# Nanobody design review: a bacterial XRE family regulator

The target is a bacterial DNA-binding transcriptional regulator of the XRE family.

Target sequence: MDSLSDRLKKSRISVGLNQTELGKIIGVGKTTISMYETGNSTPSDEIKLKIAEYFNVSVDYLLGKTDIKNH

Starting nanobody (the binder), numbered sequentially along the chain: QVQLVESGGGVVQAGGSLRLSCAASGSNFNPLTAAWYRQAPGNVRRLVAAIFIRLDSKNYEDSVRGRFTISRDNAENTVSLQMNSLKPEDTAIYYCNVLVKNPSTGEKYWSWGQGTQVTVSS

Backbone model:
Amino acid sequence: MDSLSDRLKKSRISVGLNQTELGKIIGVGKTTISMYETGNSTPSDEIKLKIAEYFNVSVDYLLGKTDIKNH
Amino acid sequence: QVQLVESGGGVVQAGGSLRLSCAASGSNFNPLTAAWYRQAPGNVRRLVAAIFIRLDSKNYEDSVRGRFTISRDNAENTVSLQMNSLKPEDTAIYYCNVLVKNPSTGEKYWSWGQGTQVTVSS
């Protein structure tokens, strides 16, 4: 199954956002988004919830526990 | 899907205030997450502010922080953008983008408004 890093990057690109724009939406810097997408940092639980809600996916999908985007 | 309608735009002098609202046409809806975007002439649409209602979290683009406030209106079940200390560079078409939940199916989806013009004159 894809990692959180892979799923975040694919989700961001699919809606046409750059890293700066996504960072502004969820309240982190561009560098922080880049670190999430390269696997150099793991989002906090609060940030995971924002990502999941913004992209309309389950937290389980985001964490790579399932391939089903919504439960 | 619900249709969103922005209101509250108009022409205002620099230093003035406007309050934008975003509501669903017809049906009662309960917004979960919302954002305001703006698009100045010749530019791409850019984020202004976002609110995650259940998480009680608000985020702002740097140039509007301290001047604009995004909020949910509990009485009207709408999303609003209070814009104070307006500057000519705030001139743009403002769009709301709202995550809504279908109460019958539980399905969540994003919907866009049609936009409202804000013009700030010197």

All structures and binding effects described here came from computational prediction, not from experiments.

## 1. Tyr109→Gln

Tyr109→Gln, in the binder's CDR3, left predicted binding essentially unchanged. The tyrosine had only grazed target Asn56, and the glutamine made no lasting contact, so the ring probably contributed little. The starting design remained the running best.

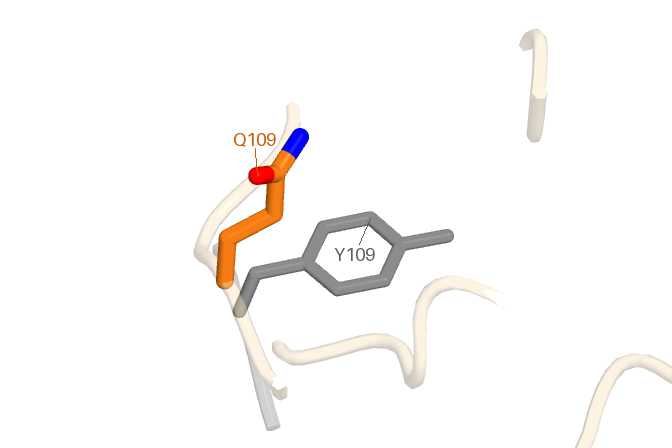
Tyr109→Gln with the old binder overlaid on the new pose, the old side chain in gray and the new in orange; target residues, blue in close-ups, are too distant to appear. Here and below, any dashes link polar atoms that lie close in one sampled model; the description keeps to bonds found in a majority of the models.

## 2. Arg54→Pro

The CDR2 edit Arg54→Pro was predicted to weaken binding. The arginine had formed a salt bridge with target Glu53, whereas the variant could not be placed reliably on the target. Proline removes the positive charge and restricts the backbone, and either effect could have been responsible. Arg54 was kept.

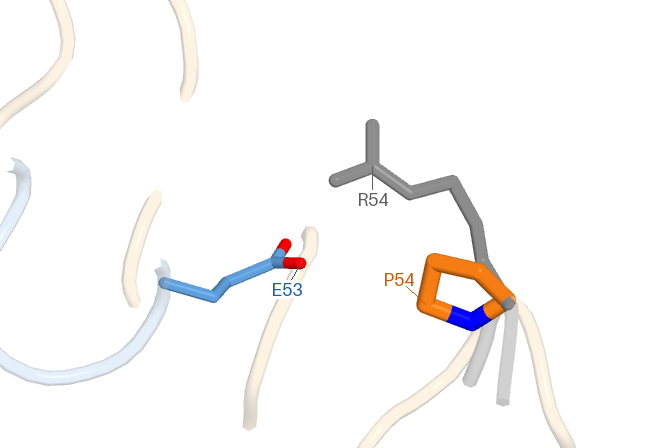
Arg54→Pro and target Glu53, with the variant overlaid on the earlier design's pose.

## 3. Thr33→Lys

With Thr33→Lys in CDR1, the binder ranked lower than the running best. The threonine had hydrogen-bonded to target Glu53, and with lysine the binding mode became uncertain. Although lysine could in principle pair with that glutamate, its long, charged side chain may have fitted poorly where a compact one had been. The edit was dropped.

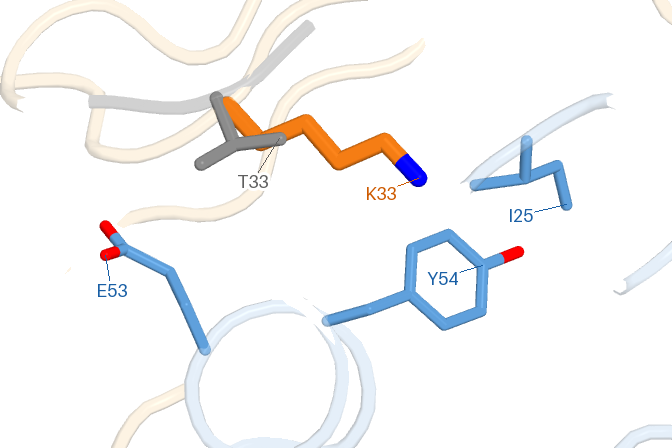
Thr33→Lys with target Ile25, Glu53 and Tyr54, the variant superimposed on the earlier design's pose.

## 4. Asn59→Thr

The variant carrying Asn59→Thr in CDR2 was predicted to bind worse. The asparagine had made a hydrogen bond to the backbone of target Ile25 and rested against Gly27, in the loop just past that helix. No dependable pose emerged with threonine, which is polar but perhaps too short and branched to reproduce the amide's bond. Asn59 stayed.

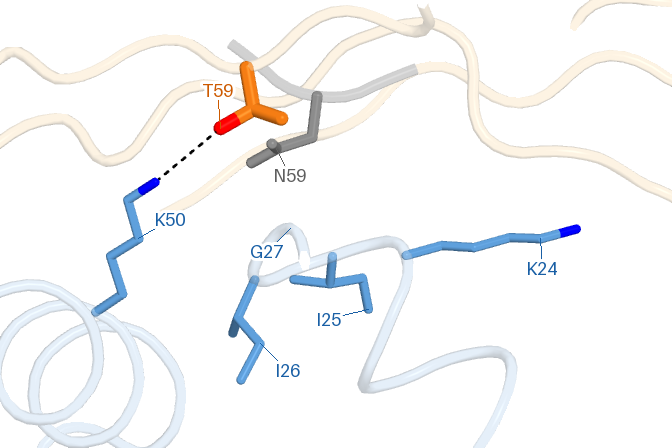
Asn59→Thr beside target Lys24, Ile25, Ile26, Gly27 and Lys50.

## 5. Pro31→Ile

Pro31→Ile, in CDR1, scored below the running best. The proline had no persistent contact with the target, yet replacing it left the complex poorly defined. The contacts did not explain this, though proline's rigidity may have helped shape the loop. The starting design was retained.

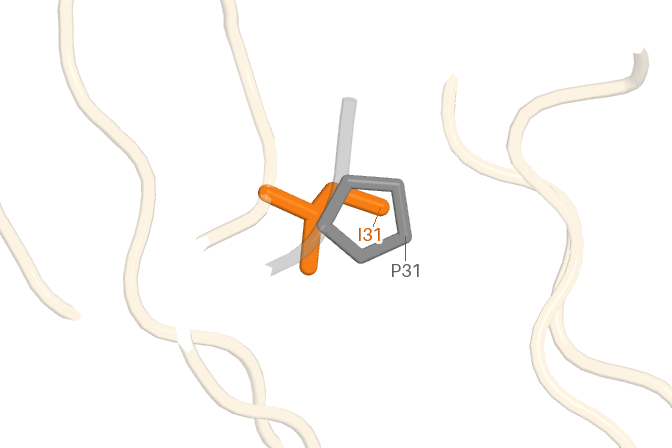
Pro31→Ile, with no target residue near enough to be drawn.

## 6. Leu32→Phe

Leu32→Phe, also in CDR1, was predicted to strengthen binding. Leucine had only brushed target Glu53, while phenylalanine settled against it. A glutamate has nonpolar carbons beneath its charged tip, and fuller contact with this residue may have accounted for the gain. The variant became the running best, carrying Phe32 forward.

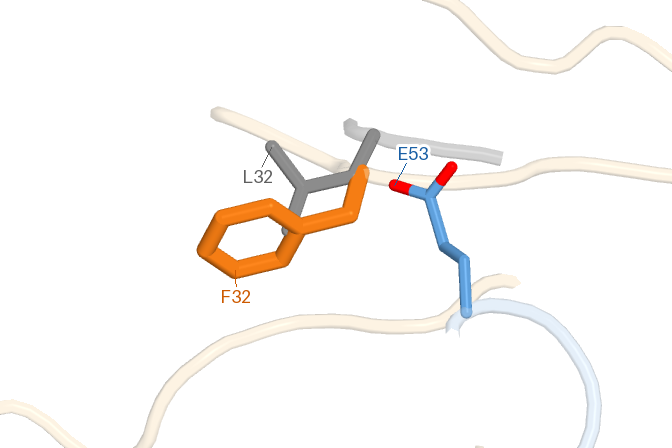
Leu32→Phe next to target Glu53.

## 7. Thr33→Ile

Adding Thr33→Ile in CDR1 gave a binder that ranked far higher than the running best. The threonine's hydrogen bond to target Glu53 gave way to close packing against both Glu53 and Tyr54, neighbors on one target helix.

Isoleucine keeps threonine's branched shape but is larger and wholly nonpolar. Covering this part of the helix seems to have been worth more than a hydrogen bond for which water could compete, and that would also fit the poor result with lysine. The new running best held Phe32 and Ile33.

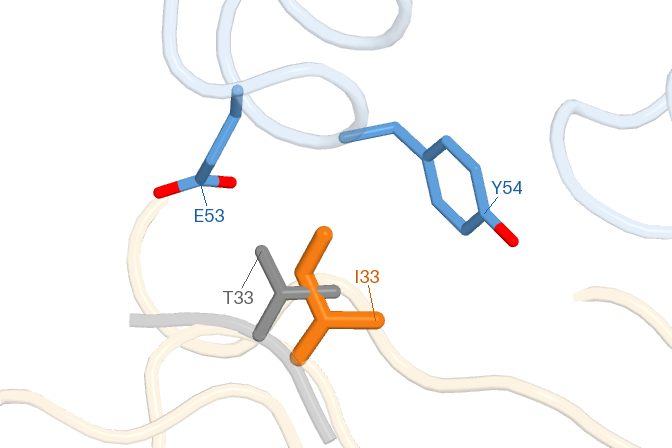
Thr33→Ile alongside target Glu53 and Tyr54.

## 8. Leu55→Thr

Predicted binding weakened sharply with Leu55→Thr in CDR2. The leucine had lain against Leu49 and Lys50 on the target helix, and the threonine kept no regular contact with the target. Being shorter and more polar, it probably could not cover the surface offered by that leucine and the lysine's hydrocarbon stem. The edit was discarded.

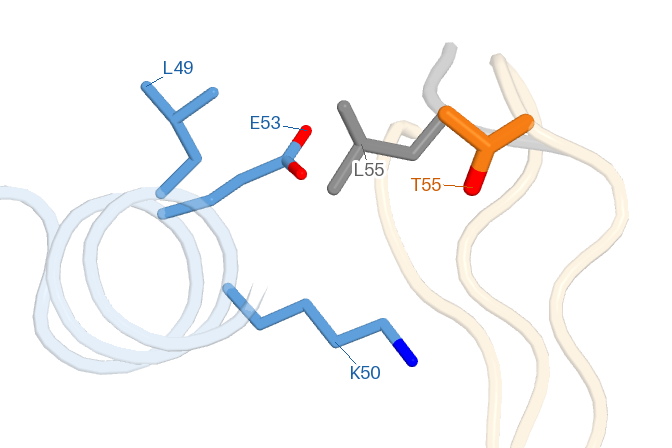
Leu55→Thr with target Leu49, Lys50 and Glu53.

## 9. Phe32→Tyr

The CDR1 variant Phe32→Tyr ranked about level with the running best. Phenylalanine had sat against target Glu53, whereas tyrosine met it only lightly. The looser contact carried no evident cost, suggesting that snug packing here was not essential with Ile33 in place. Phe32 was kept.

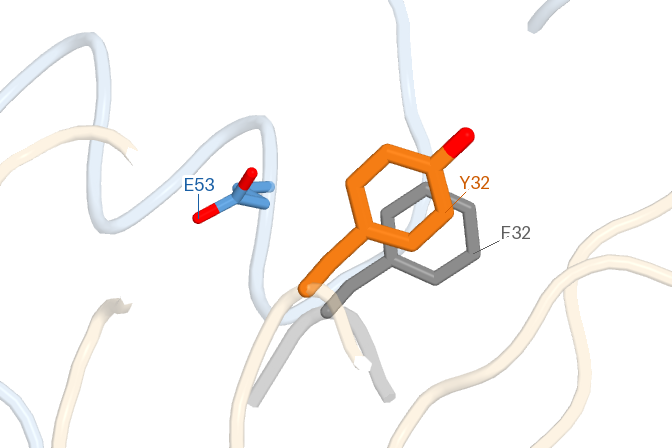
Phe32→Tyr near target Glu53.

## 10. Phe32→Ser

Phe32→Ser, at the same CDR1 position, also scored on a par with the running best. The ring's contact with target Glu53 was replaced by a hydrogen bond from the serine to that residue. One interaction may have compensated for the other, or the position may have mattered little once Ile33 was present. Leucine was not retested in this background, so that question stayed open. The running best did not change.

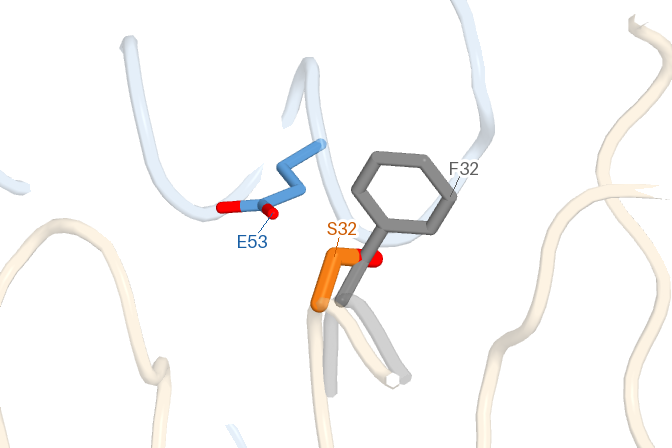
Phe32→Ser together with target Glu53.

## 11. Asn28→Val

Asn28→Val in CDR1 made no appreciable difference to predicted binding. Neither side chain engaged the target consistently, as would be expected of a position outside the interface. The edit was not carried forward.

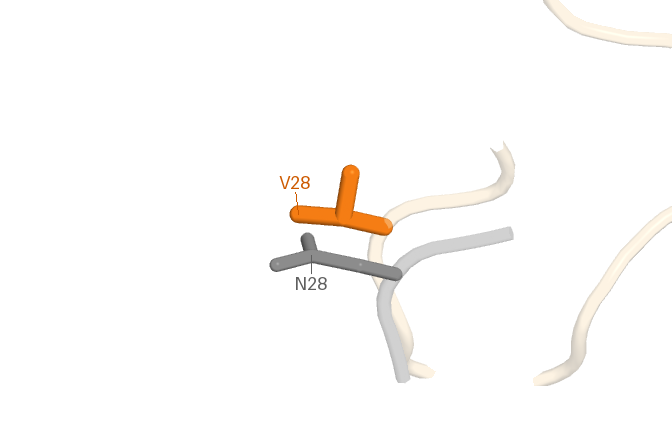
Asn28→Val, with no target residue within drawing range.

## 12. Leu55→Phe

A binder with Leu55→Phe in CDR2 was predicted to bind about as well as the running best. Phenylalanine leaned on target Leu49 and Lys50, just as leucine had. Taken with the threonine result, this suggested that the site needed a sizable hydrophobic side chain but was flexible about its shape. Leu55 remained.

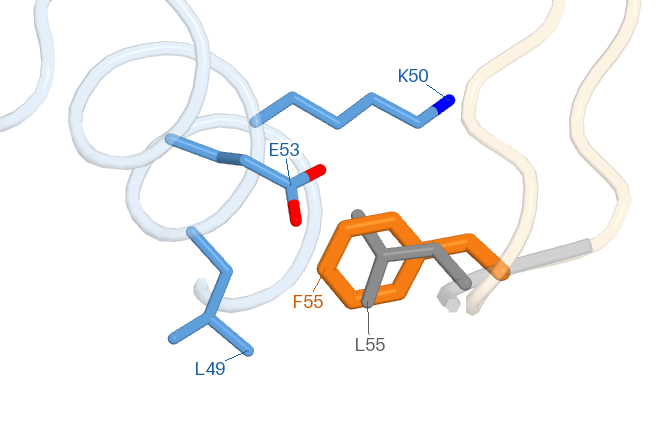
Leu55→Phe beside target Leu49, Lys50 and Glu53.

## 13. Phe52→Arg

The CDR2 edit Phe52→Arg scored far below the running best. The phenylalanine had bridged two target helices, touching Ile25 and Ile26 on one and Lys50 on the other. With arginine, the prediction did not settle on a trustworthy arrangement. Loss of the broad nonpolar ring was a likely cause, perhaps compounded by a positive charge near the target's isoleucines and lysine. Phe52 was retained.

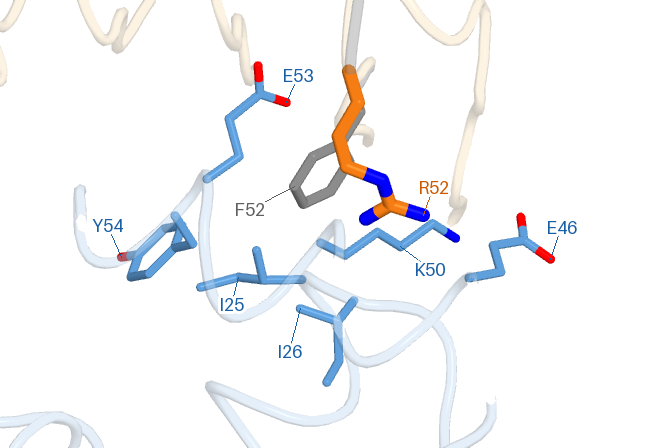
Phe52→Arg overlaid on the earlier design's pose, with target Ile25, Ile26, Glu46, Lys50, Glu53 and Tyr54.

## 14. Asn59→Ile

Asn59→Ile in CDR2 was predicted to bind much worse. Isoleucine has no side-chain group that could replace the asparagine's hydrogen bond to the backbone of target Ile25, and the variant lacked a credible docked position. Since polar threonine had also ranked lower, the site beside target Gly27 seemed to depend on the amide's particular reach and geometry. The edit was rejected.

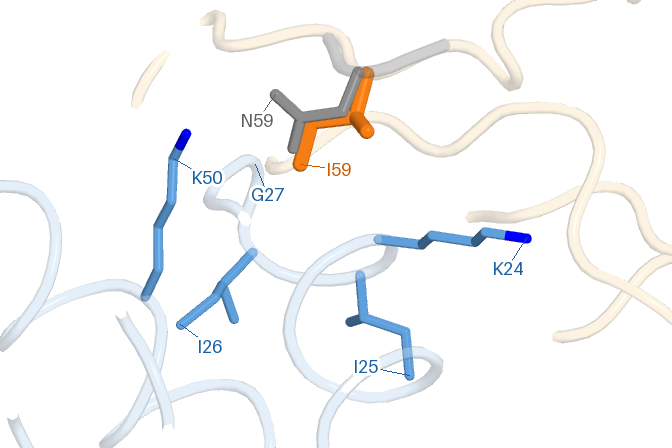
Asn59→Ile among target Lys24, Ile25, Ile26, Gly27 and Lys50.

## 15. Phe52→Met

With Phe52→Met in CDR2, the binder ranked far lower than the running best. The ring that had met target Ile25, Ile26 and Lys50 was gone, and the placement of the binder became unreliable. Methionine is hydrophobic and uncharged, so charge alone could not explain the losses at this position. A flexible chain was probably a poor substitute for a flat, rigid ring. Phe52 stayed.

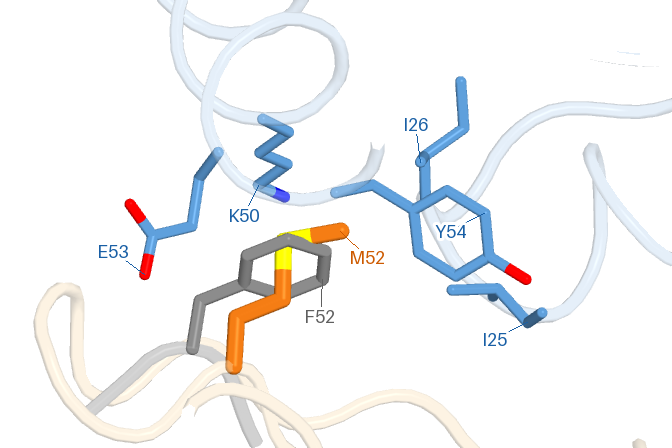
Phe52→Met with target Ile25, Ile26, Lys50, Glu53 and Tyr54.

## 16. Leu99→Val

Leu99→Val, in CDR3, was predicted to weaken binding greatly. In the running best the leucine only skimmed target Glu53, and the shorter valine had no sustained contact at all. So small a lost contact did not readily explain so large a drop. Valine's shorter reach, or its branching next to the backbone, may have disturbed the local fit. The edit was set aside.

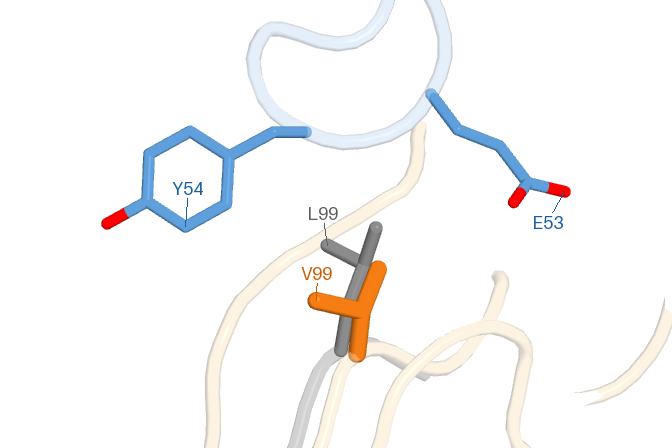
Leu99→Val near target Glu53 and Tyr54.

## 17. Ile33→Gln

The variant with Ile33→Gln in CDR1 scored well below the running best, a large loss. The isoleucine had fitted against target Glu53 and Tyr54, while glutamine yielded no convincing complex. Like lysine, glutamine is flexible and ends in a polar group. The results at this position together pointed to a preference for a compact, branched, nonpolar side chain. Ile33 was kept.

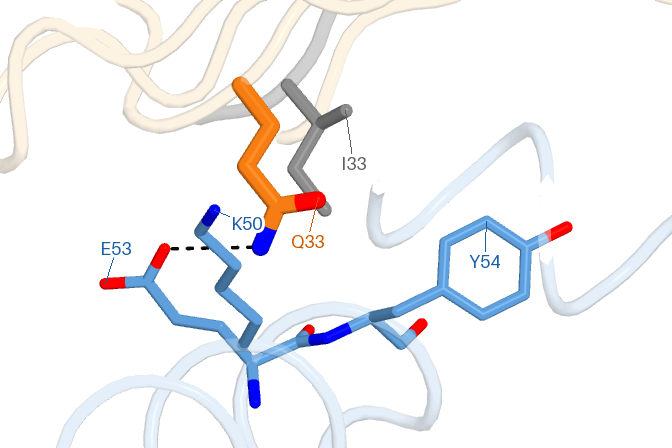
Ile33→Gln next to target Lys50, Glu53 and Tyr54.

## 18. Phe52→Val

Phe52→Val in CDR2 was predicted to bind far worse. Valine is nonpolar but was probably too small to span target Ile25, Ile26 and Lys50 as the phenylalanine had, and the binder's position was again left in doubt. Arginine, methionine and valine had all lost heavily here, and what they shared was the absence of an aromatic ring. The running best stood.

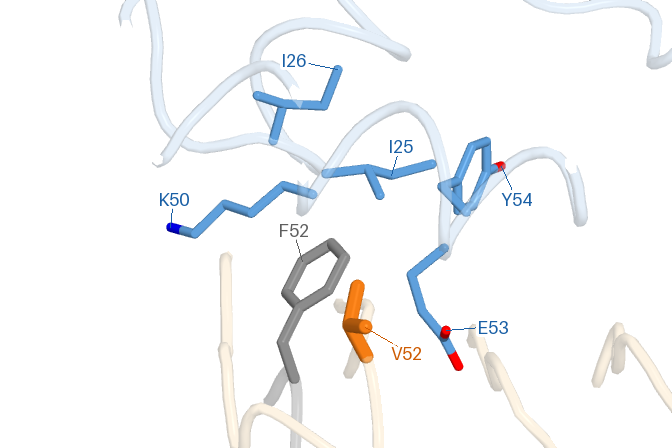
Phe52→Val beside target Ile25, Ile26, Lys50, Glu53 and Tyr54.

## 19. Leu99→Gln

Leu99→Gln, in CDR3, was predicted to strengthen binding. Where leucine had made only glancing contact with target Glu53, glutamine hydrogen-bonded to the backbone of Glu53 and Tyr54. These residues lie at the end of a helix, where backbone carbonyls often lack partners within the helix. Glutamine probably had both the length and the donor group to reach them, whereas leucine has no such donor and valine has neither. This variant became the running best.

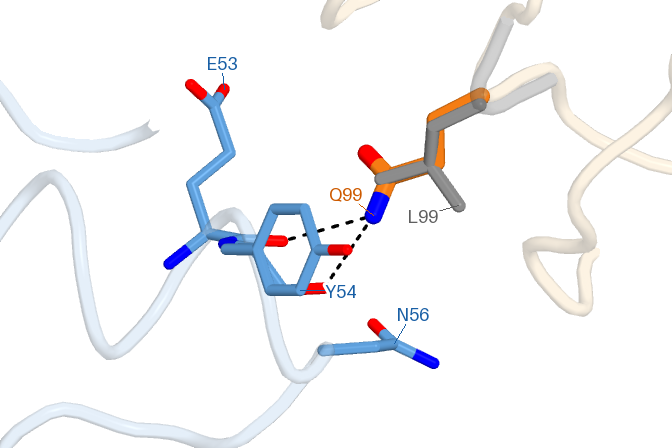
Leu99→Gln with target Glu53, Tyr54 and Asn56.

## The final design

The best design overall combined Leu32→Phe, Thr33→Ile and Leu99→Gln. It ranked far higher than the starting nanobody, and its interface was predicted with confidence.

Final sequence: QVQLVESGGGVVQAGGSLRLSCAASGSNFNPFIAAWYRQAPGNVRRLVAAIFIRLDSKNYEDSVRGRFTISRDNAENTVSLQMNSLKPEDTAIYYCNVQVKNPSTGEKYWSWGQGTQVTVSS

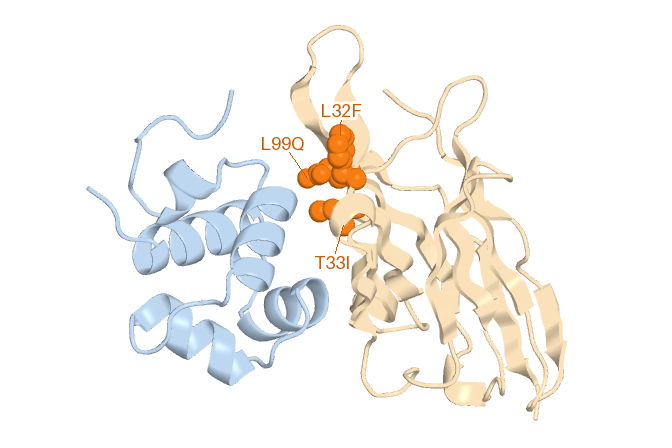
The whole final complex, with the target in pale blue, the binder in pale orange and the side chains that differ from the start as orange spheres.

## What this target wants from a binder

The predictions favored nonpolar coverage of two target helices, one bearing Ile25 and Ile26 and the other Leu49 through Tyr54. Binder position 52 bridged them and preferred phenylalanine, although no other aromatic residue was tried. Position 33 did best with isoleucine against target Glu53 and Tyr54. Position 55 needed hydrophobic bulk over target Leu49 and Lys50, which either leucine or phenylalanine supplied.

Near the helix ends, the predictions favored amides able to reach the target's backbone: binder Asn59 for target Ile25, and binder Gln99 for target Glu53 and Tyr54.

The final model also placed the binder's framework Leu47 against target Lys24 and Ile25, Lys108 against target Asn56 and Trp110 against target Tyr54, while binder Ser57 hydrogen-bonded to target Lys50. These positions were never varied, so their preferences remained unknown. Binder position 32 accepted phenylalanine, tyrosine or serine, and was not among the final model's main contacts. Positions 28 and 109 each tolerated the one edit tried.

The predictions argued against losing the ring at binder position 52, long polar side chains at 33, threonine at 55, threonine or isoleucine at 59, and valine at 99. They also disfavored Pro31→Ile and Arg54→Pro, even though neither Pro31 nor Arg54 featured in the final interface, so proline edits in these loops deserve caution.